The target was a DUF1493 family protein from Bacteroidota.

Target sequence: MEDLKFEMLISFIRGEIGEFHLEIKKDTLIEDELGVTGDDGIELICNYSKQFNVDITDFKFDKYFYPEPGIFNALKKTISPIRINDLYNGMINGKLL

Starting minibinder sequence: NNNSPSSEENERIQEIIFDIIVKILKIIMALRGLGDDSPEVEEIIEILYEIVKLLLRLYYGLA

In silico complex, binder last:
Amino acid sequence: MEDLKFEMLISFIRGEIGEFHLEIKKDTLIEDELGVTGDDGIELICNYSKQFNVDITDFKFDKYFYPEPGIFNALKKTISPIRINDLYNGMINGKLL
Amino acid sequence: NNNSPSSEENERIQEIIFDIIVKILKIIMALRGLGDDSPEVEEIIEILYEIVKLLLRLYYGLA
């Protein structure tokens, strides 16, 4: 069951963000394509860690999520991309990097 | 004579720790949102991440 873990992850994501129509794939960008930024990113990752028992001790939130959505994002430093596949691998490995 | 903490008690402690972790992470993001790149702000953020790391170790130890 690789597909079961992925289905569980997608179901979790849909419940967290309230998105039921958009196709969500492994390459889907959590911020740019799902609109998860700022505090929503914190809630998502922390709840993901709790739900799937994934160690997030070394995860740097401000590297992957803009601090505030809006006009300042285009003028601020580039953040690193985070995709559904990164969360999926975190479930497999027991740790999110 | 082996009395273990109740599972309800551990779950309550875990919920408190989890709430604190989320609040600290939100403070980190709020500090980043101010746009202040001073070394003093960077040091504060580093300390906050260390506190989060300690709280996560406690949280995982109760699981």
């Amino acid at each position: 069951m690789e597909d079961l873990k992925f289905e569980m992850l997608i179901s979790f994501i849909r419940g967290e963000i309230g998105e039921f129509h958009l196709e969500i794939k492994k390459d889907t960008l959590i911020e740019d394509e799902l609109g998860v930024t700022g505090d929503d990113g914190i809630e998502l990752i922390c709840n993901y860690s709790k739900q799937f028992n994934v160690d997030i001790t070394d995860f740097k939130f401000d590297k992957y999520f803009y601090p505030e959505p809006g006009i300042f994002n285009a003028l601020k430093k580039t953040i690193s991309p985070i995709r559904i596949n990164d969360l999926y691998n975190g479930m497999i490995n027991g740790k999110l990097l | 004579n082996n009395n273990s903490p109740s599972s309800e008690e551990n779950e309550r402690i875990q919920e408190i720790i989890f709430d604190i972790i989320v609040k600290i992470l939100k403070i980190i993001m709020a500090l980043r949102g101010l746009g202040d790149d001073s070394p003093e702000v960077e040091e504060i953020i580093e300390i906050l991440y260390e506190i989060v790391k300690l709280l996560l170790r406690l949280y995982y130890g109760l699981a």

All structures were generated by a model, and the effects on binding were predicted from their interfaces rather than measured.

The first variant made Phe18Leu in helix 1 of the starting design, which served as the parent. Phe18 had rested against the target's Cys46 and Lys50. Versus the parent, the variant was predicted to be about as good a binder, and it was not kept. Leu18 reached Cys46 but not Lys50, while binder Val22 and Ile28 picked up target Ile42 and Asp62, respectively. A smaller hydrophobic residue seemed adequate here.

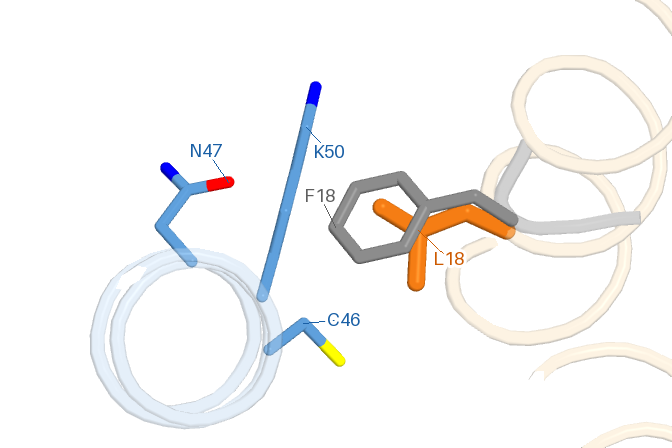
Phe18Leu near target Cys46 and Lys50, with the old side chain in gray, the new one in orange and target residues in blue. These views use one predicted model apiece and draw its polar contacts as dashes; only those that persist from model to model count as bonds in the text.

Leu25Met + Leu56Phe + Tyr60Ile altered both helices. Leu25 in helix 1 had touched target Ile42 and Phe61. In helix 2, Leu56 had touched target Ile56 and Thr57, and Tyr60 had lain against target Asp55 and hydrogen-bonded to the Ile56 backbone. Carrying these mutations, the binder formed a weaker predicted interaction than the parent. Met25 lost Phe61, Phe56 traded Ile56 for Asp55, and Ile60, lacking a hydroxyl, found no lasting partner. Any of these losses could have contributed.

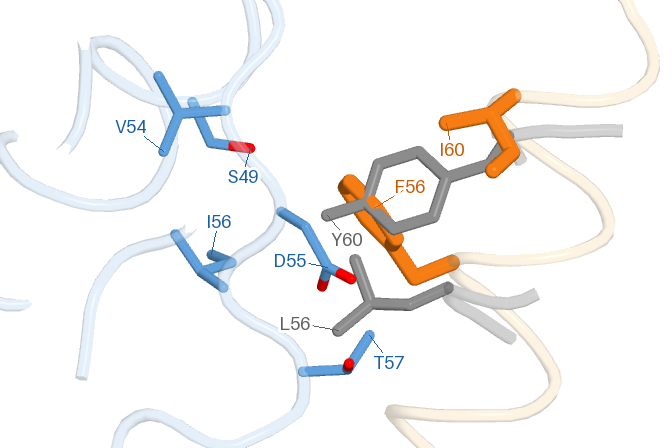
Leu56Phe and Tyr60Ile beside target Asp55, Ile56 and Thr57.

Leu25Asn + Arg32His replaced the leucine on target Ile42 and Phe61, along with a helix 1 arginine that touched target Pro67 and formed a salt bridge with Asp62. With this pair, the design likely ranked far below the parent as a binder. It could not be placed reliably on the target. Asparagine is polar for a hydrophobic patch, and histidine is short and mostly neutral, so either could have been responsible.

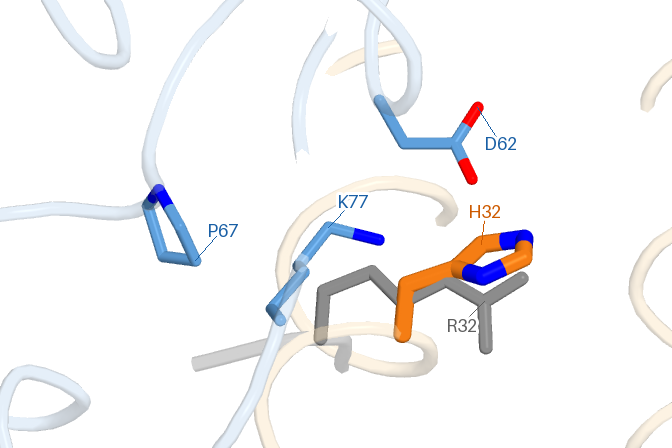
Arg32His with target Asp62, Pro67 and Lys77.

In Ile28Arg + Lys53Gln, the helix 1 isoleucine had made no consistent contact, and the helix 2 lysine had leaned on target Thr57. Predicted binding strength was higher than for the parent, and this variant became the new parent. Arg28 joined Arg32 in pairing with target Asp62, and Gln53 hydrogen-bonded to the Thr57 backbone. Binder Met29 also shifted from target Phe61 and Asp62 toward Gly38 and Tyr66. Both new polar links plausibly helped, although neither mutation was tried alone.

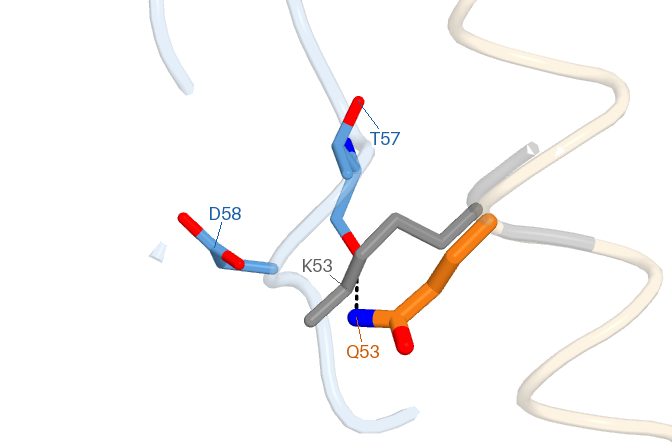
Lys53Gln next to target Thr57 and Asp58.

Phe18Trp + Val22Ala changed two helix 1 residues that shared target Cys46, with Phe18 also touching Asn47 and Lys50 in this parent. Against the parent, the pair lost heavily on predicted binding. No dependable model of the complex emerged. The larger indole may have crowded the target helix, or alanine may have left a gap over Cys46.

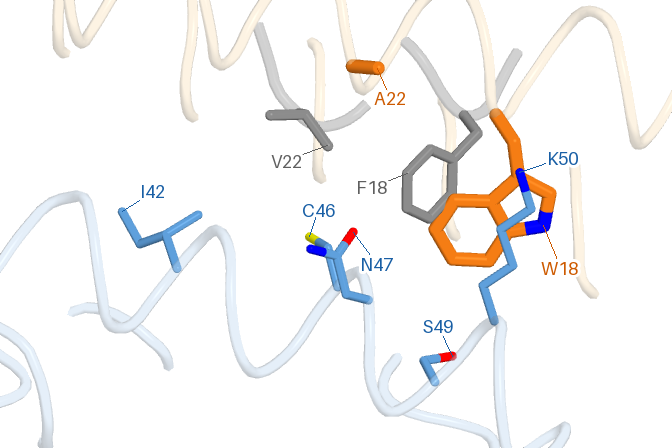
Phe18Trp and Val22Ala facing target Cys46, Asn47 and Lys50.

Next came Lys26Phe + Gly33Met + Tyr49Trp. In helix 1, Lys26 had touched target Asp39 and formed a salt bridge with Glu43, and Gly33 had grazed target Pro67. Tyr49 in helix 2 had hydrogen-bonded to the target's Thr57 backbone. Relative to the parent, computed affinity was greatly lowered, and the binding geometry was uncertain. Possible causes were the missing charge beside two acids, the missing tyrosine hydroxyl and the added bulk near Pro67.

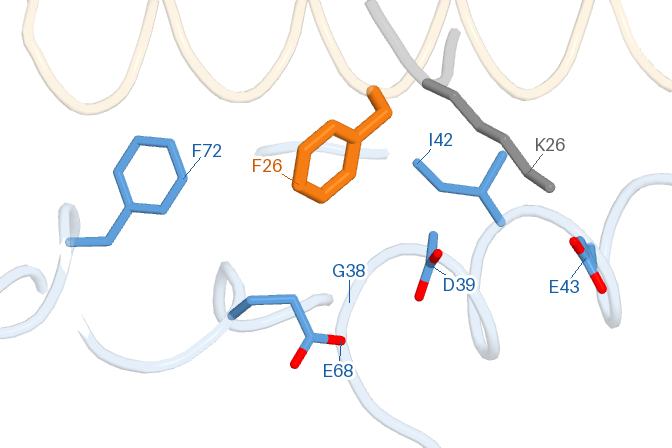
Lys26Phe near target Asp39, Ile42 and Glu43.

Leu25Tyr was a single mutation at the leucine lying against target Ile42 and Phe61. Versus the parent, the variant was predicted to be a much weaker binder. Its contacts could not be established, but the hydrophobic patch probably lacked room for a rigid ring or a partner for its hydroxyl.

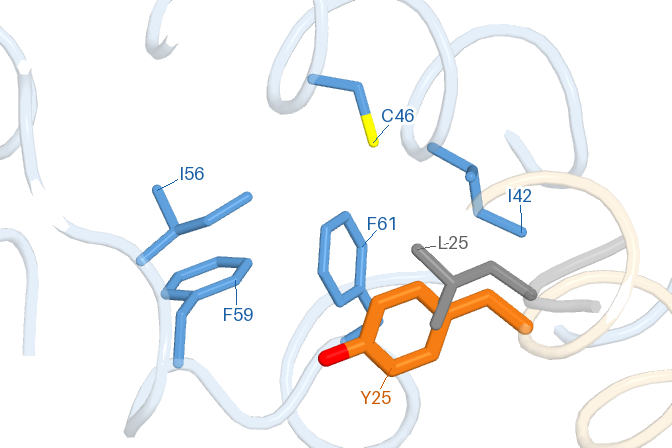
Leu25Tyr among target Ile42, Cys46, Phe59 and Phe61.

Leu56Gln + Tyr59Phe lay toward the end of helix 2, where Leu56 had met target Ile56 and Tyr59 had only brushed target Lys50. Carrying both, the binder was expected to interact far more weakly than the parent. The model gave it no clear position. Putting a polar amide against isoleucine seemed the likelier cause, though an effect of Tyr59Phe could not be excluded.

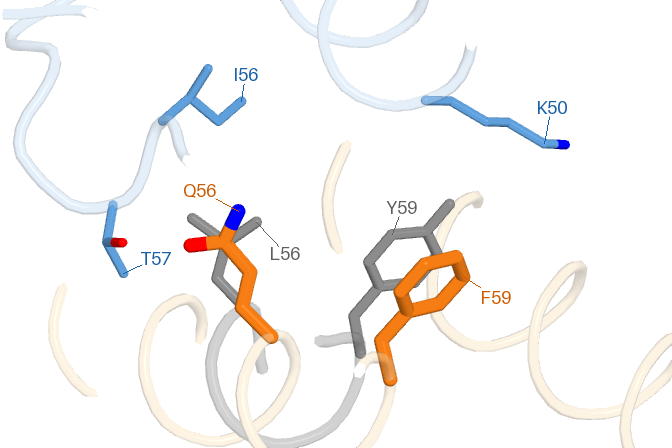
Leu56Gln and Tyr59Phe with target Lys50, Ile56 and Thr57.

Lys26His + Tyr59Glu replaced the lysine at target Asp39 and Glu43 and the tyrosine at the edge of target Lys50. With these mutations, the design ranked below the parent in predicted binding. His26 hydrogen-bonded to both acids and touched target Ile42, but the salt bridge was gone. Glu59 did not pair with Lys50, and binder Tyr60 lost a hydrogen bond to the target's Val54 backbone. Neutral hydrogen bonds may have been a poor substitute for charge, or the disturbance around Tyr60 may have mattered.

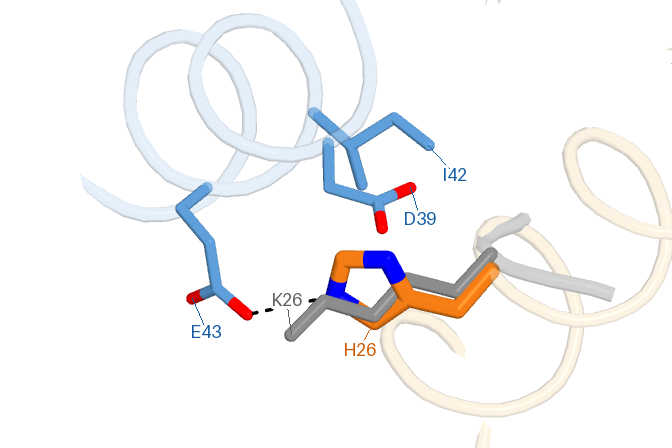
Lys26His beside target Asp39, Ile42 and Glu43.

Lys26Leu + Arg28Lys + Tyr59Asp changed the residues forming salt bridges with target Glu43 and Asp62, plus the tyrosine skimming target Lys50. Modelled binding strength was far lower than for the parent. No trustworthy arrangement of the two chains was found. Leucine could not pair with Glu43, which was a plausible cause, but the shorter reach of Lys28 or the new charge on Asp59 could also have played a part.

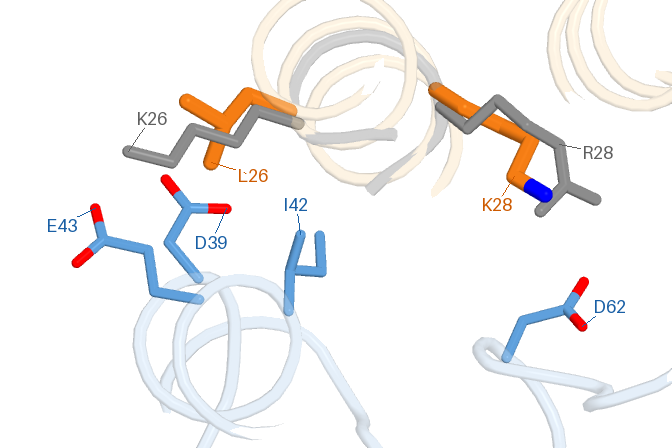
Lys26Leu and Arg28Lys, laid onto the parent's pose, near target Asp39, Glu43 and Asp62.

Gly33Asn added a side chain at the end of helix 1, where glycine had made only marginal contact with target Pro67. Against the parent, it was predicted to lose on binding. Asn33 settled against Pro67 and the other contacts held, so the contacts did not explain the result. Glycine may have better suited the backbone shape where the helix ended.

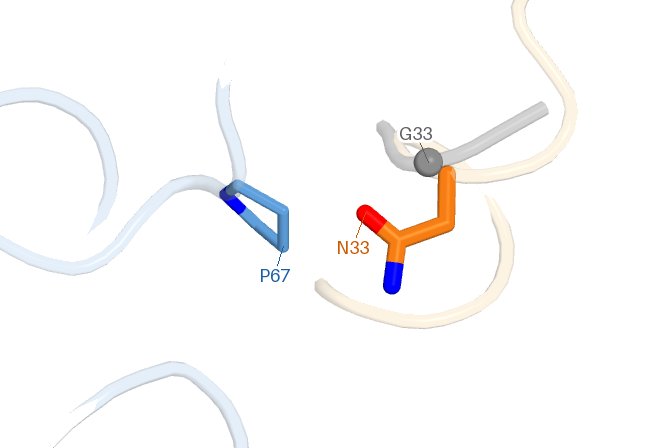
Gly33Asn next to target Pro67.

Phe18Glu + Leu25Phe + Arg32Trp ran along helix 1. On the target, Phe18 had covered Cys46, Asn47 and Lys50, Leu25 had met Ile42 and Phe61, and Arg32 had paired with Asp62 and touched Pro67. Relative to the parent, expected affinity was sharply lowered, and the complex was poorly defined. The variant had put a charge at a hydrophobic contact, enlarged position 25 and removed a salt-bridging group, and these effects could not be separated.

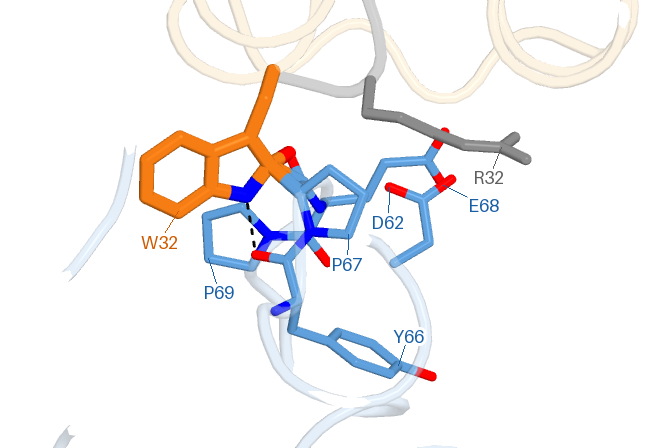
Arg32Trp with target Asp62, Tyr66 and Pro67.

In Ile21Met + Tyr49Arg + Tyr60Phe, Ile21 of helix 1 had just reached target Cys46, and Tyr49 had bonded to the target's Thr57 backbone. Tyr60 had rested on target Asp55 and hydrogen-bonded to Ser49 and the backbone of Val54 and Ile56. With these mutations, the design was predicted to rank far below the parent as a binder. Its placement was unresolved. Phenylalanine lacked the hydroxyl behind the Tyr60 network, a likely cost, although the other mutations may have added to it.

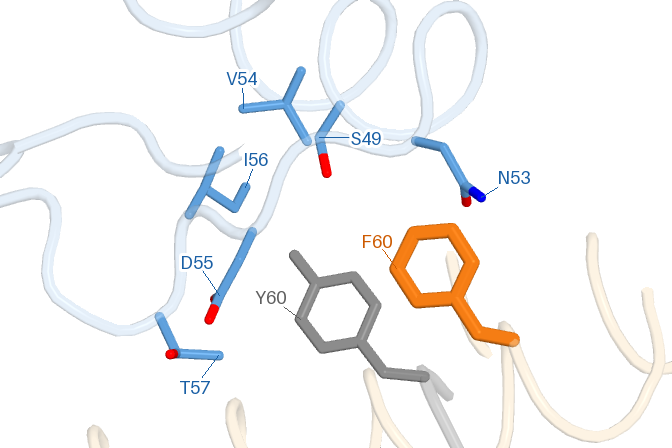
Tyr60Phe near target Ser49, Val54, Asp55 and Ile56.

Lys26Thr + Arg28Tyr + Tyr60Phe combined the same change at Tyr60 with replacement of the partners of target Glu43 and Asp62. Computed binding strength was much lower than for the parent, and no contacts could be assigned with certainty. The result was consistent with a need for the Tyr60 hydroxyl, but losing two positive charges at an acidic surface could equally have explained it.

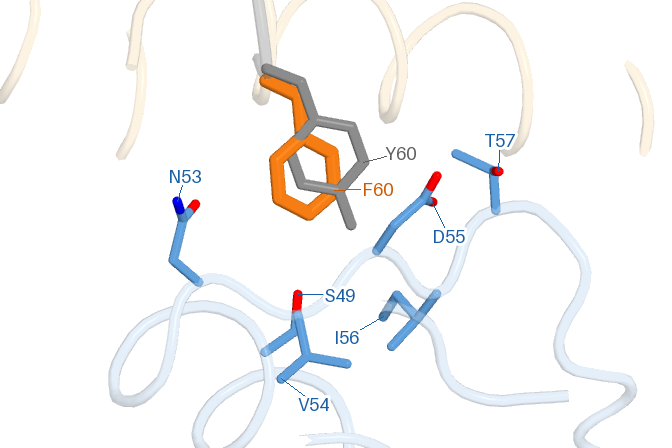
Tyr60Phe in this variant, with target Ser49, Val54 and Ile56.

Leu25Asn was then tried alone, at the contact with target Ile42 and Phe61. Against the parent, it lost by a wide margin on predicted binding, and the model did not settle on a binding mode. Asparagine is close to leucine in size, so polarity was the probable problem. Together with Leu25Tyr, this suggested that the patch required both hydrophobicity and a leucine-like shape.

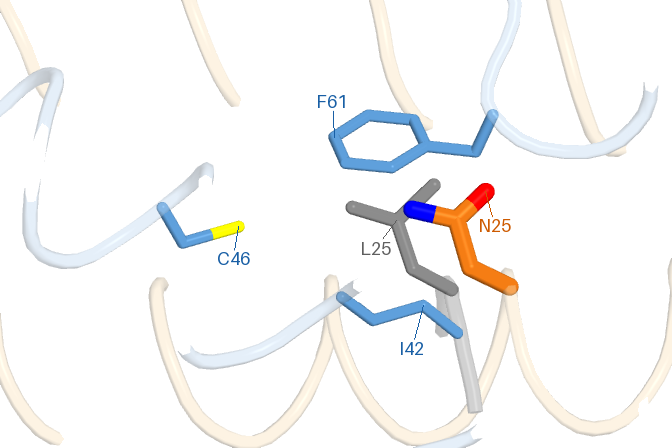
Leu25Asn facing target Ile42, Cys46 and Phe61.

Asn1Ser changed the tip of the binder's N-terminal loop, which had no persistent contact with the target. Relative to the parent, predicted affinity was raised, and the mutation was carried forward. Ser1 did not engage the target either, so the contacts offered no explanation.

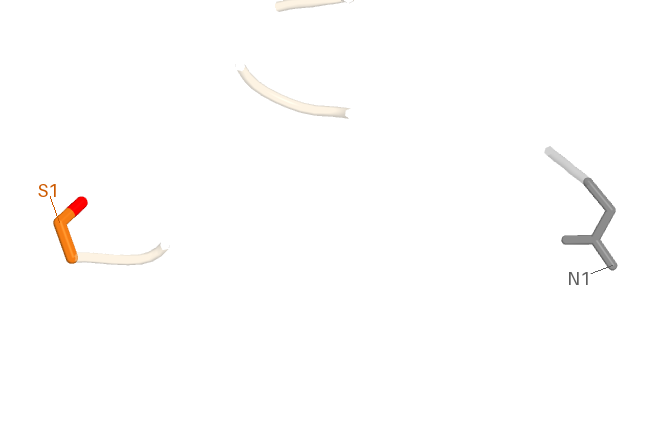
Asn1Ser, with the old binder laid onto the new pose and no target residue close enough to draw.

Asn2Pro + Glu15Asp + Leu31Ile changed one loop residue and two in helix 1. Only Glu15 had a steady partner, forming a salt bridge with target Lys50. Versus the parent, the variant was predicted to be the stronger binder, and all three mutations were kept. Asp15 retained the salt bridge, while Pro2 and Ile31 made no regular contact. With the same partners as before, the cause was unclear, though the shorter acid may have held Lys50 in a better geometry.

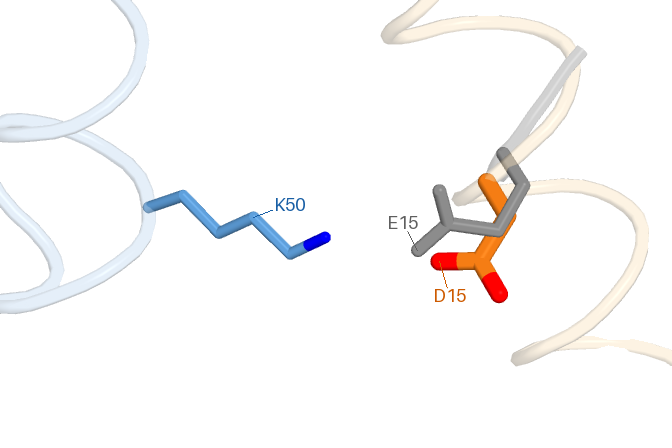
Glu15Asp beside target Lys50.

That variant was the best design overall, with a confidently modelled interface and far better predicted binding than the start. It carried Asn1Ser + Asn2Pro + Glu15Asp + Ile28Arg + Leu31Ile + Lys53Gln.

Final sequence: SPNSPSSEENERIQDIIFDIIVKILKIRMAIRGLGDDSPEVEEIIEILYEIVQLLLRLYYGLA

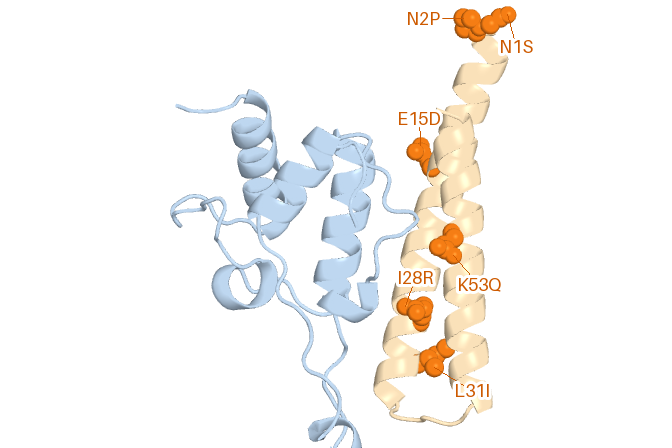
The final complex, with the target in pale blue, the binder in pale orange and side chains that differ from the start as orange spheres.

The predictions favored a hydrophobic center on the binder: Phe18 (or leucine) and Val22 on target Cys46, Leu25 on target Ile42 and Phe61, Met29 reaching the target loop from Phe65 to Pro67, and Leu56 on target Ile56. Around it they favored complementary charges, with binder Asp15 at target Lys50, Lys26 at target Glu43, and Arg28 and Arg32 at target Asp62. On helix 2, the preferred side chains were Tyr49, Gln53 and Tyr60, whose hydroxyl and amide groups bonded to the target's loop backbone between Val54 and Phe59.

The clearest things to avoid were asparagine or tyrosine at binder position 25 and asparagine in place of Gly33, each of which lowered predicted binding on its own. Variants that removed the salt bridges, the Tyr49 or Tyr60 hydroxyl, or the hydrophobic side chain at 18 or 56 were also disfavored, although that evidence came only from combined mutations.